# A nanobody against the tRNA-intron lyase of Nosema bombycis

A phenylalanine in a surface loop marked the middle of this site, with a helix on one side and strands bearing aromatic and basic side chains on the other. The target was the tRNA-intron lyase of Nosema bombycis, possibly a single domain of it, and the binder was a 115-residue nanobody. All structures came from models, and all effects on binding were predicted from them rather than measured.

Target sequence: MVSLKSYAESLGFFVSDGFKYGVDLLLYTDHPSKVHSKYALLLDRNQSFFEIVAIQRVCCSVNKRLIFVKENEGKYEFYWIRRSINLNKKWDE

Starting nanobody: QVQLQESGGGLVQAGGSLRLSCAASGSVVATGIHTWYRQAPGKQREWVATMDPFMITNYASSVEGRFTLSRDNAKNTVYLQMNSLKPEDTAVYYCNLRRFRRDYWGQGTQVTVSS

The two are predicted to dock like this:
């Protein structure tokens, strides 16, 4: 199984750890010295709803998209968690 | 080994439009970060626009609202649609593909916008 970091790098992203934001990885579309990270990747570990909401609030405050990552049969699935008027209906986008 | 070829540049009057193409050898268009840069004479290369693997596009403020990235997977080609062109858009435009921690560059295509 390819690590999430290695997989993100294979897609072209620059990658750093996301510990400061309570996530696994930060993804950059260019060198981190030139741009802010755009995505925060959180690997599915059966986090509670409240934990995910707290992480989402932090990501929004710093203009990062929170991507929830599921590992399924050796493949990664990516889910953009969006803030909306109806958060539950947008969870899987 | 990936080869990129830009095309679609040329001379156009201010207010006009051009569509630049960045064609890649092989089937790499869907799995990398595609970036357009431009460089005017005597200036440093400047970032223009990026399309990432999640299909999210970002644009430099100087071109936002006028330029649009798109992709045609069947042709393995990324396009930069440039509308409402201004003389300050005059530059050599380069496409870049980043994947597997490597950068691939095209040779560039000249865009000249006359007033």
């Amino acid at each position: 199984m390819v690590s999430l970091k290695s997989y993100a790098e294979s897609l072209g992203f620059f990658v750093s750890d996301g510990f400061k934001y309570g996530v696994d990885l930060l993804l950059y579309t260019d060198h981190p010295s030139k741009v802010h990270s755009k995505y925060a990747l959180l690997l599915d570990r059966n986090q509670s709803f409240f934990e995910i909401v707290a992480i989402q609030r932090v990501c929004c405050s710093v203009n990062k998209r929170l991507i929830f990552v599921k590992e399924n049969e050796g493949k990664y699935e990516f889910y953009w968690i969006r803030r909306s008027i109806n958060l539950n209906k947008k969870w899987d986008e | 080994q990936v080869q990129l070829q830009e095309s679609g540049g040329g001379l156009v009057q201010a207010g006009g439009s051009l569509r630049l193409s960045c064609a890649a050898s092989g089937s790499v268009v869907a799995t990398g970060i595609h970036t357009w840069y431009r460089q005017a004479p005597g200036k440093q290369r400047e970032w223009v626009a990026t399309m990432d693997p999640f299909m999210i596009t970002n644009y430099a403020s100087s071109v936002e609202g006028r330029f649009t990235l798109s992709r045609d997977n069947a042709k393995n080609t990324v396009y930069l649609q440039m509308n409402s062109l201004k003389p300050e858009d005059t530059a050599v435009y380069y496409c870049n593909l980043r994947r597997f921690r490597r950068d691939y560059w095209g040779q560039g295509t000249q865009v000249t916008v006359s007033s």

Residues are numbered sequentially along each chain, not by an antibody scheme. The central phenylalanine, target Phe13, lay against binder Ile33 in CDR1 and Asp52, Pro53 and Phe54 in CDR2. CDR2 also reached target Lys38, Tyr39, Arg65 and Phe78, while CDR3 ran along target Glu9, Ser10, Gly12 and Phe14. Every swap was made in the binder, and each mutant was compared with its parent, the best design up to that point.

## The charged edges of the site

Ile56Glu, in CDR2, made the modelled interaction stronger. The isoleucine had rested against target Lys38 and Arg65, offering only hydrocarbon to two positive side chains. The glutamate stayed against Lys38, formed a salt bridge with Arg65 and reached target Tyr39 and Trp80, while binder Phe54 picked up a contact with target Ile67. An acid suits such basic surroundings, though the broader packing may have mattered as much as the charge. This mutant became the parent.

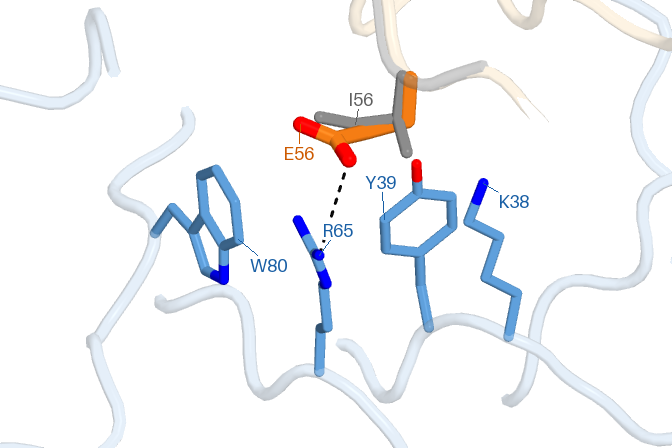
Ile56Glu beside target Lys38, Tyr39, Arg65 and Trp80, with the old side chain in gray, the new one in orange and the target's residues in blue. Only one of the repeated predictions is pictured each time, with dashes for its possible hydrogen bonds; the description keeps to bonds found in a majority of the models.

With Arg101Tyr, in CDR3, computed binding went down. The arginine had made a salt bridge with Glu9 on the target helix. The tyrosine still lay against Glu9 and hydrogen bonded to it, but the backbone hydrogen bond from neighboring binder Phe100 to Glu9 disappeared. A stiff ring may have fitted this edge less comfortably than a flexible polar chain, and Arg101 was kept.

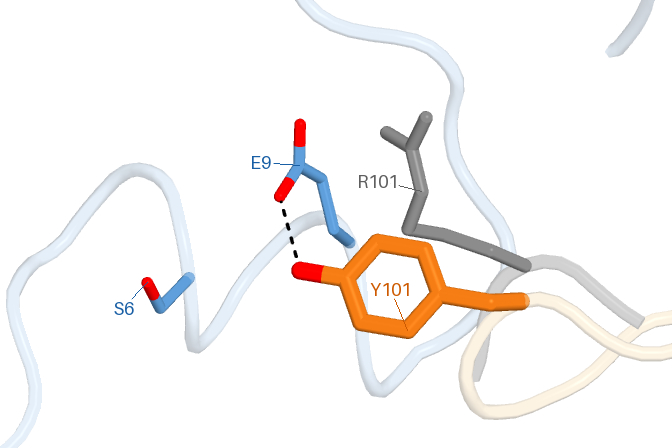
Arg101Tyr near target Ser6 and Glu9.

## CDR2 against target Phe13 and Tyr39

Asp52Gly was heavily disfavored by the calculation. In the parent, this CDR2 aspartate sat against target Phe13 and Tyr39, hydrogen bonded to Tyr39 and formed a salt bridge with Lys38. The mutant could not be placed on the target with confidence, so there were no new contacts to read. Glycine has no side chain to make those interactions and also loosens the backbone, and either effect could have unsettled the loop. Asp52 stayed.

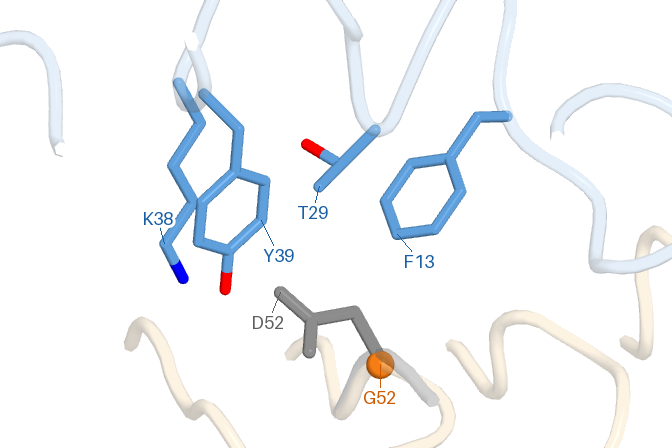
Asp52Gly, laid onto the parent's pose, with target Phe13, Thr29, Lys38 and Tyr39.

Phe54Tyr, also in CDR2, scored far below the parent. The phenylalanine had occupied a hydrophobic patch formed by target Phe13, Tyr39, Ile67 and Phe78, and the tyrosine mutant gave no reliable pose. The only chemical difference was a hydroxyl, which suggested that the patch had no room or no partner for a polar group at the ring's tip. The swap was dropped.

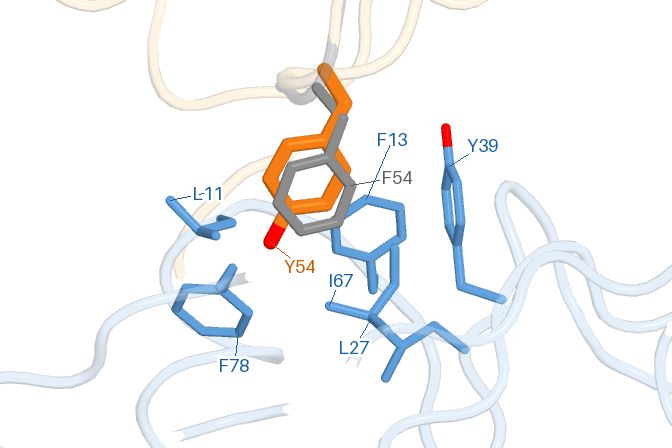
Phe54Tyr with target Leu11, Phe13, Leu27, Tyr39, Ile67 and Phe78.

## The rim along the helix and the basic strands

The modelled interface improved with Phe100Asn in CDR3. The phenylalanine had leaned on target Ser10 and made backbone-to-backbone hydrogen bonds with Glu9 and Ser10. The asparagine kept the packing and backbone bond with Ser10 but lacked the bond to Glu9, so the contacts did not explain the gain. Possibly a small polar residue suited this polar end of the helix better than a large hydrophobic ring. The design carrying Glu56 and Asn100 became the parent.

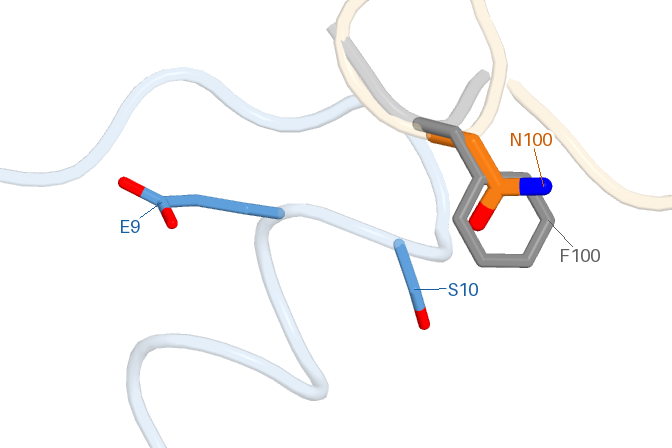
Phe100Asn next to target Glu9 and Ser10.

Glu56Trp left computed binding about level. The CDR2 glutamate had bridged to target Arg65 and touched Lys38 and Tyr39, whereas the tryptophan rested only on Arg65. Binder Asp52 also lost its salt bridge with Lys38, and binder Phe54 its contact with Ile67. An indole can lie favorably against an arginine, which perhaps offset these losses. The position evidently did not require an acid, but with nothing gained, Glu56 remained.

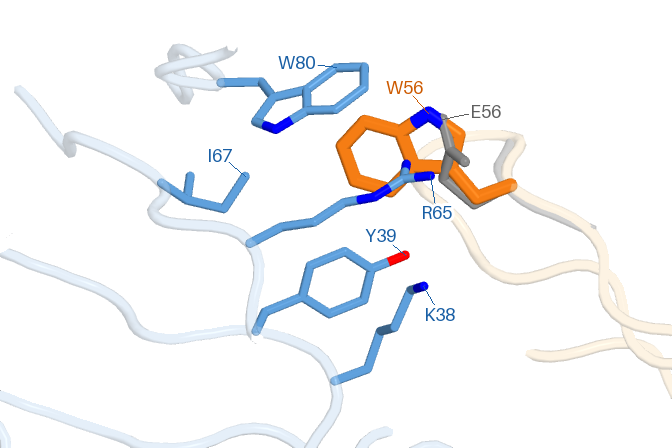
Glu56Trp among target Lys38, Tyr39, Arg65, Ile67 and Trp80.

Arg101Gln, back in CDR3, scored about the same as the parent. The glutamine still lay against target Glu9 but could not form the arginine's salt bridge. That ion pair therefore seemed to be worth little, as is common where water can reach both charges. The result also suggested that the earlier tyrosine had suffered more from its shape than from its lack of charge. The parent kept its arginine.

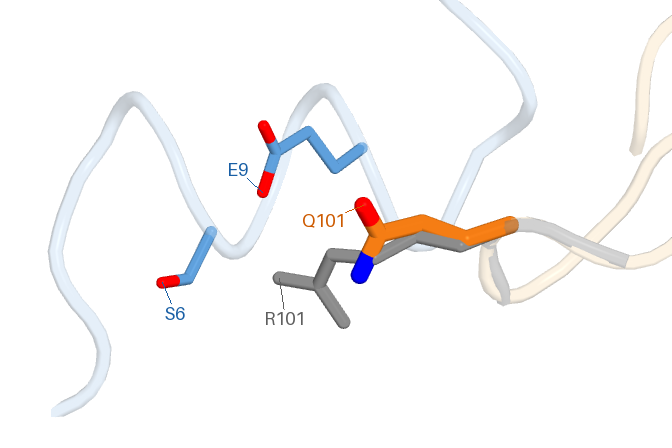
Arg101Gln near target Ser6 and Glu9.

The calculation was largely indifferent to Asn58Phe in CDR2. The asparagine, hydrogen bonded to target Lys38 in the starting design, only grazed it in this parent. The phenylalanine settled against the lysine, whose long chain can accommodate a ring, but the salt bridge from binder Asp52 to Lys38 and the contact from binder Glu56 to Tyr39 were lost. Gain and loss may have cancelled, and the swap was not carried forward.

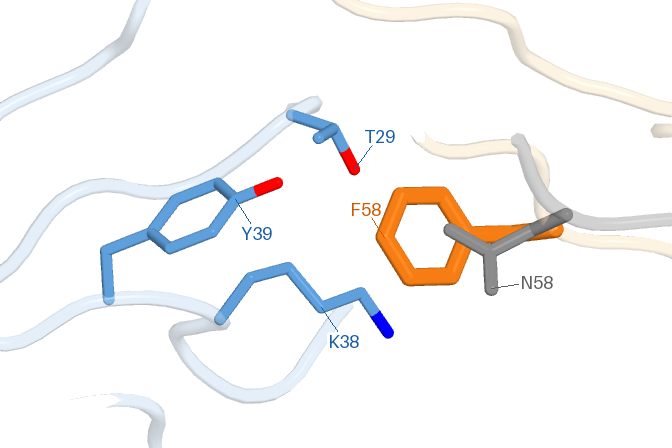
Asn58Phe with target Thr29, Lys38 and Tyr39.

## The patch around target Phe78

Phe54Met made no appreciable difference to the modelled interaction. The methionine covered target Phe13, Tyr39 and Phe78 as the ring had, though it missed Ile67. Nearby, binder Glu56 traded its packing on Tyr39 for packing on Arg65. A flexible nonpolar chain could apparently stand in for the ring, implying that hydrophobicity mattered more here than aromaticity. Phe54 was retained.

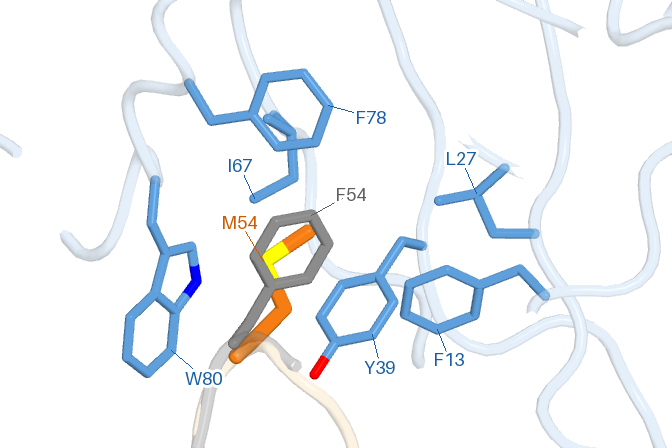
Phe54Met with target Phe13, Leu27, Tyr39, Ile67, Phe78 and Trp80.

Phe54Glu sent computed binding sharply down. In place of the ring's contacts with target Phe13, Tyr39, Ile67 and Phe78, the glutamate only brushed Tyr39, and binder Glu56 lost its own contact with that residue. Glutamate is close to methionine in length, so the likely problem was its charge, which is costly to strip of water against a nonpolar surface. The parent was unchanged.

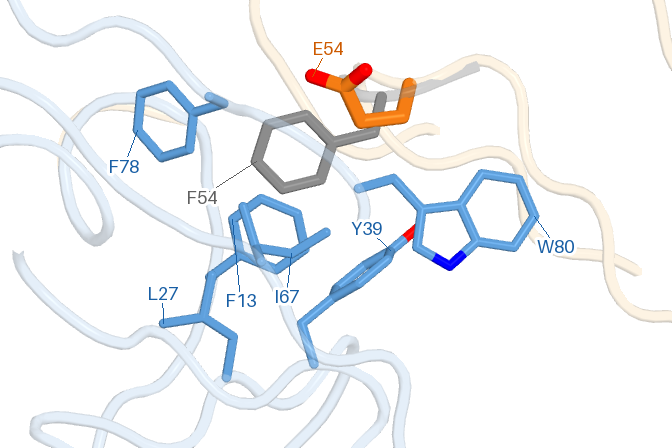
Phe54Glu with target Phe13, Leu27, Tyr39, Ile67, Phe78 and Trp80.

## Along the target from Ser10 to Phe14

The modelled interface deteriorated badly with Arg98Ile in CDR3. The arginine had hydrogen bonded to the backbone of target Gly12 and lain against both Gly12 and Phe14. The isoleucine kept only the packing on Gly12. Glycine leaves its backbone accessible, and a short branched hydrocarbon could neither donate a hydrogen bond to it nor, apparently, reach the ring beyond. Arg98 stayed.

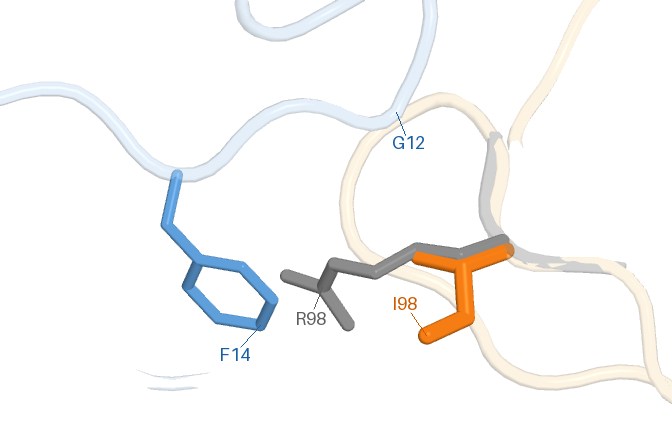
Arg98Ile beside target Gly12 and Phe14.

Pro53Arg, in CDR2, made the modelled interaction much weaker. The proline had nestled against target Leu11 and Phe13, while the arginine touched Leu11 but no longer Phe13. Placing a charge against this nonpolar surface, and giving up the central phenylalanine, probably accounted for the drop. The mutant was set aside.

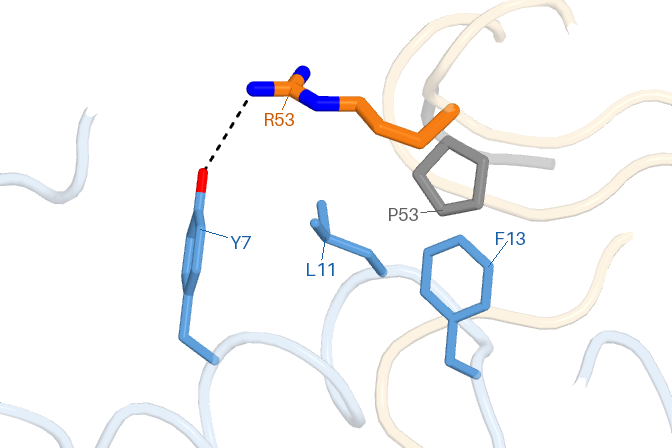
Pro53Arg with target Tyr7, Leu11 and Phe13.

Arg98Asn also fell far below the parent in the calculation. The asparagine made only glancing contact with target Leu11 and Gly12, losing both the hydrogen bond to the Gly12 backbone and the packing on Phe14. Added packing between binder Glu56 and target Arg65 did not compensate. Since asparagine can donate hydrogen bonds, polarity alone seemed insufficient, and the arginine's reach, perhaps with its charge, appeared to matter. Arg98 was again kept.

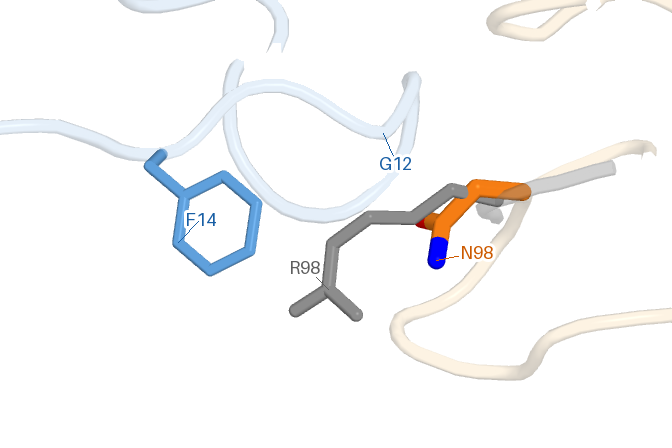
Arg98Asn beside target Gly12 and Phe14.

Phe54Tyr, tried this time on the parent carrying Asn100, was strongly disfavored by the calculation. The model now gave a pose, in which the tyrosine kept target Phe13 but left Tyr39, Ile67 and Phe78 and touched target Trp91 instead. Binder Glu56 shifted its packing from Tyr39 to Arg65, and binder Asn100 gained a backbone hydrogen bond with Glu9. The ring's departure supported the inference that the patch did not accept a hydroxyl, and Phe54 remained.

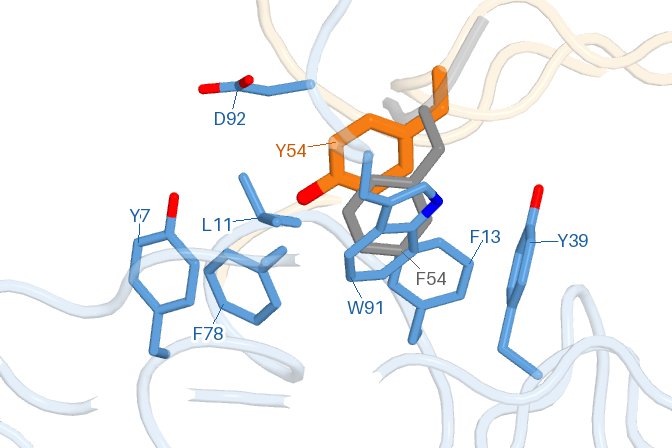
Phe54Tyr with target Tyr7, Leu11, Phe13, Tyr39, Phe78, Trp91 and Asp92.

With Pro53Trp, computed binding held roughly steady. The tryptophan preserved the proline's contacts with target Leu11 and Phe13 and extended to Phe78. Binder Asp52 gained a contact with target Thr29, while binder Glu56 lost the one with Tyr39. Tolerance of so large a residue suggested that arginine's problem here had been its charge rather than its bulk or the loss of proline's rigidity. The extra surface brought no clear benefit, so Pro53 was kept.

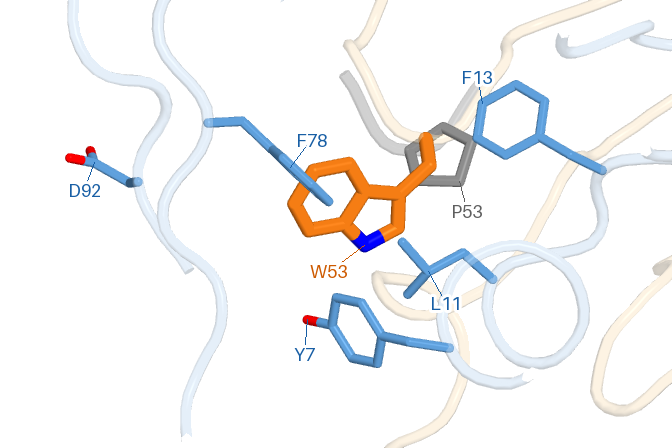
Pro53Trp with target Tyr7, Leu11, Phe13, Phe78 and Asp92.

Arg99Lys, in CDR3, scored on a par with the parent. Both side chains only skimmed target Ser10 and Gly12. Exchanging one long positive residue for another at so peripheral a position would be expected to change little, and the swap was not adopted.

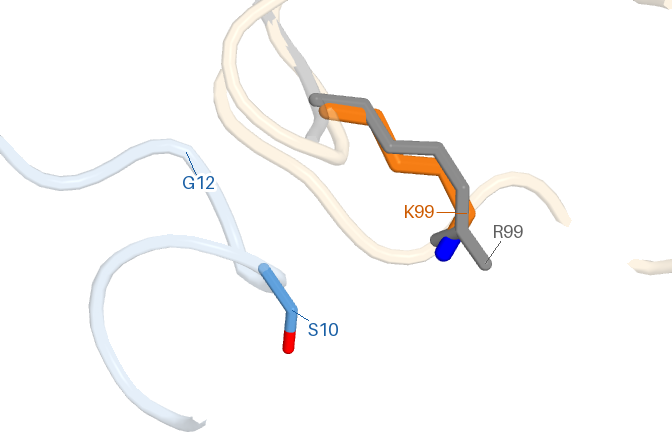
Arg99Lys near target Ser10 and Gly12.

## The whole complex

The best design overall was Ile56Glu/Phe100Asn. Its computed binding was stronger than that of the starting nanobody, and its interface was predicted with moderate confidence.

Final nanobody: QVQLQESGGGLVQAGGSLRLSCAASGSVVATGIHTWYRQAPGKQREWVATMDPFMETNYASSVEGRFTLSRDNAKNTVYLQMNSLKPEDTAVYYCNLRRNRRDYWGQGTQVTVSS

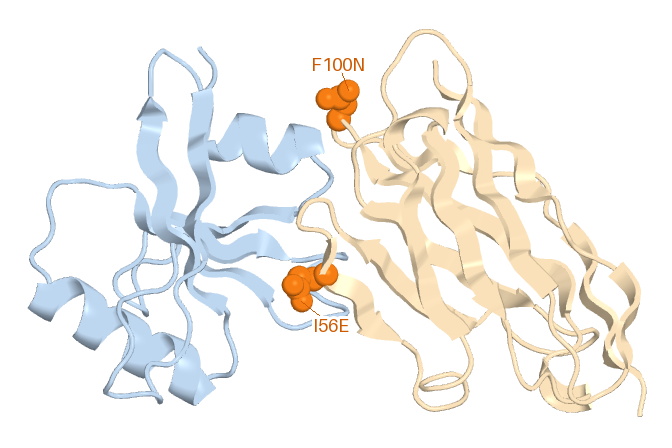
The final complex, with the target in pale blue, the binder in pale orange and the side chains that differ from the start as orange spheres.

## What this target wants from a binder

The predictions favored a nonpolar center over target Leu11, Phe13, Tyr39, Ile67 and Phe78. Binder position 54 did best with phenylalanine or methionine, and position 53 with proline or tryptophan. The swaps to avoid there were a hydroxyl-bearing ring or an acid at 54 and an arginine at 53. Binder Ile33 also covered target Phe13 but was never varied.

Two polar anchors flanked that center in the models: binder Asp52, paired with target Tyr39 and Lys38, and binder Arg98, reaching the target's Gly12 backbone and Phe14. Removing the side chain at 52, or shortening it at 98 with either a polar or a nonpolar residue, carried a large predicted cost.

The rim was more permissive and supplied the predicted gains. Facing target Arg65, binder position 56 favored glutamate over isoleucine, with tryptophan about as good as glutamate. Beside target Ser10, position 100 favored asparagine over phenylalanine. Positions 58 and 99 tolerated the single swap tried at each, and position 101, facing target Glu9, favored a flexible polar chain, charged or not, over tyrosine.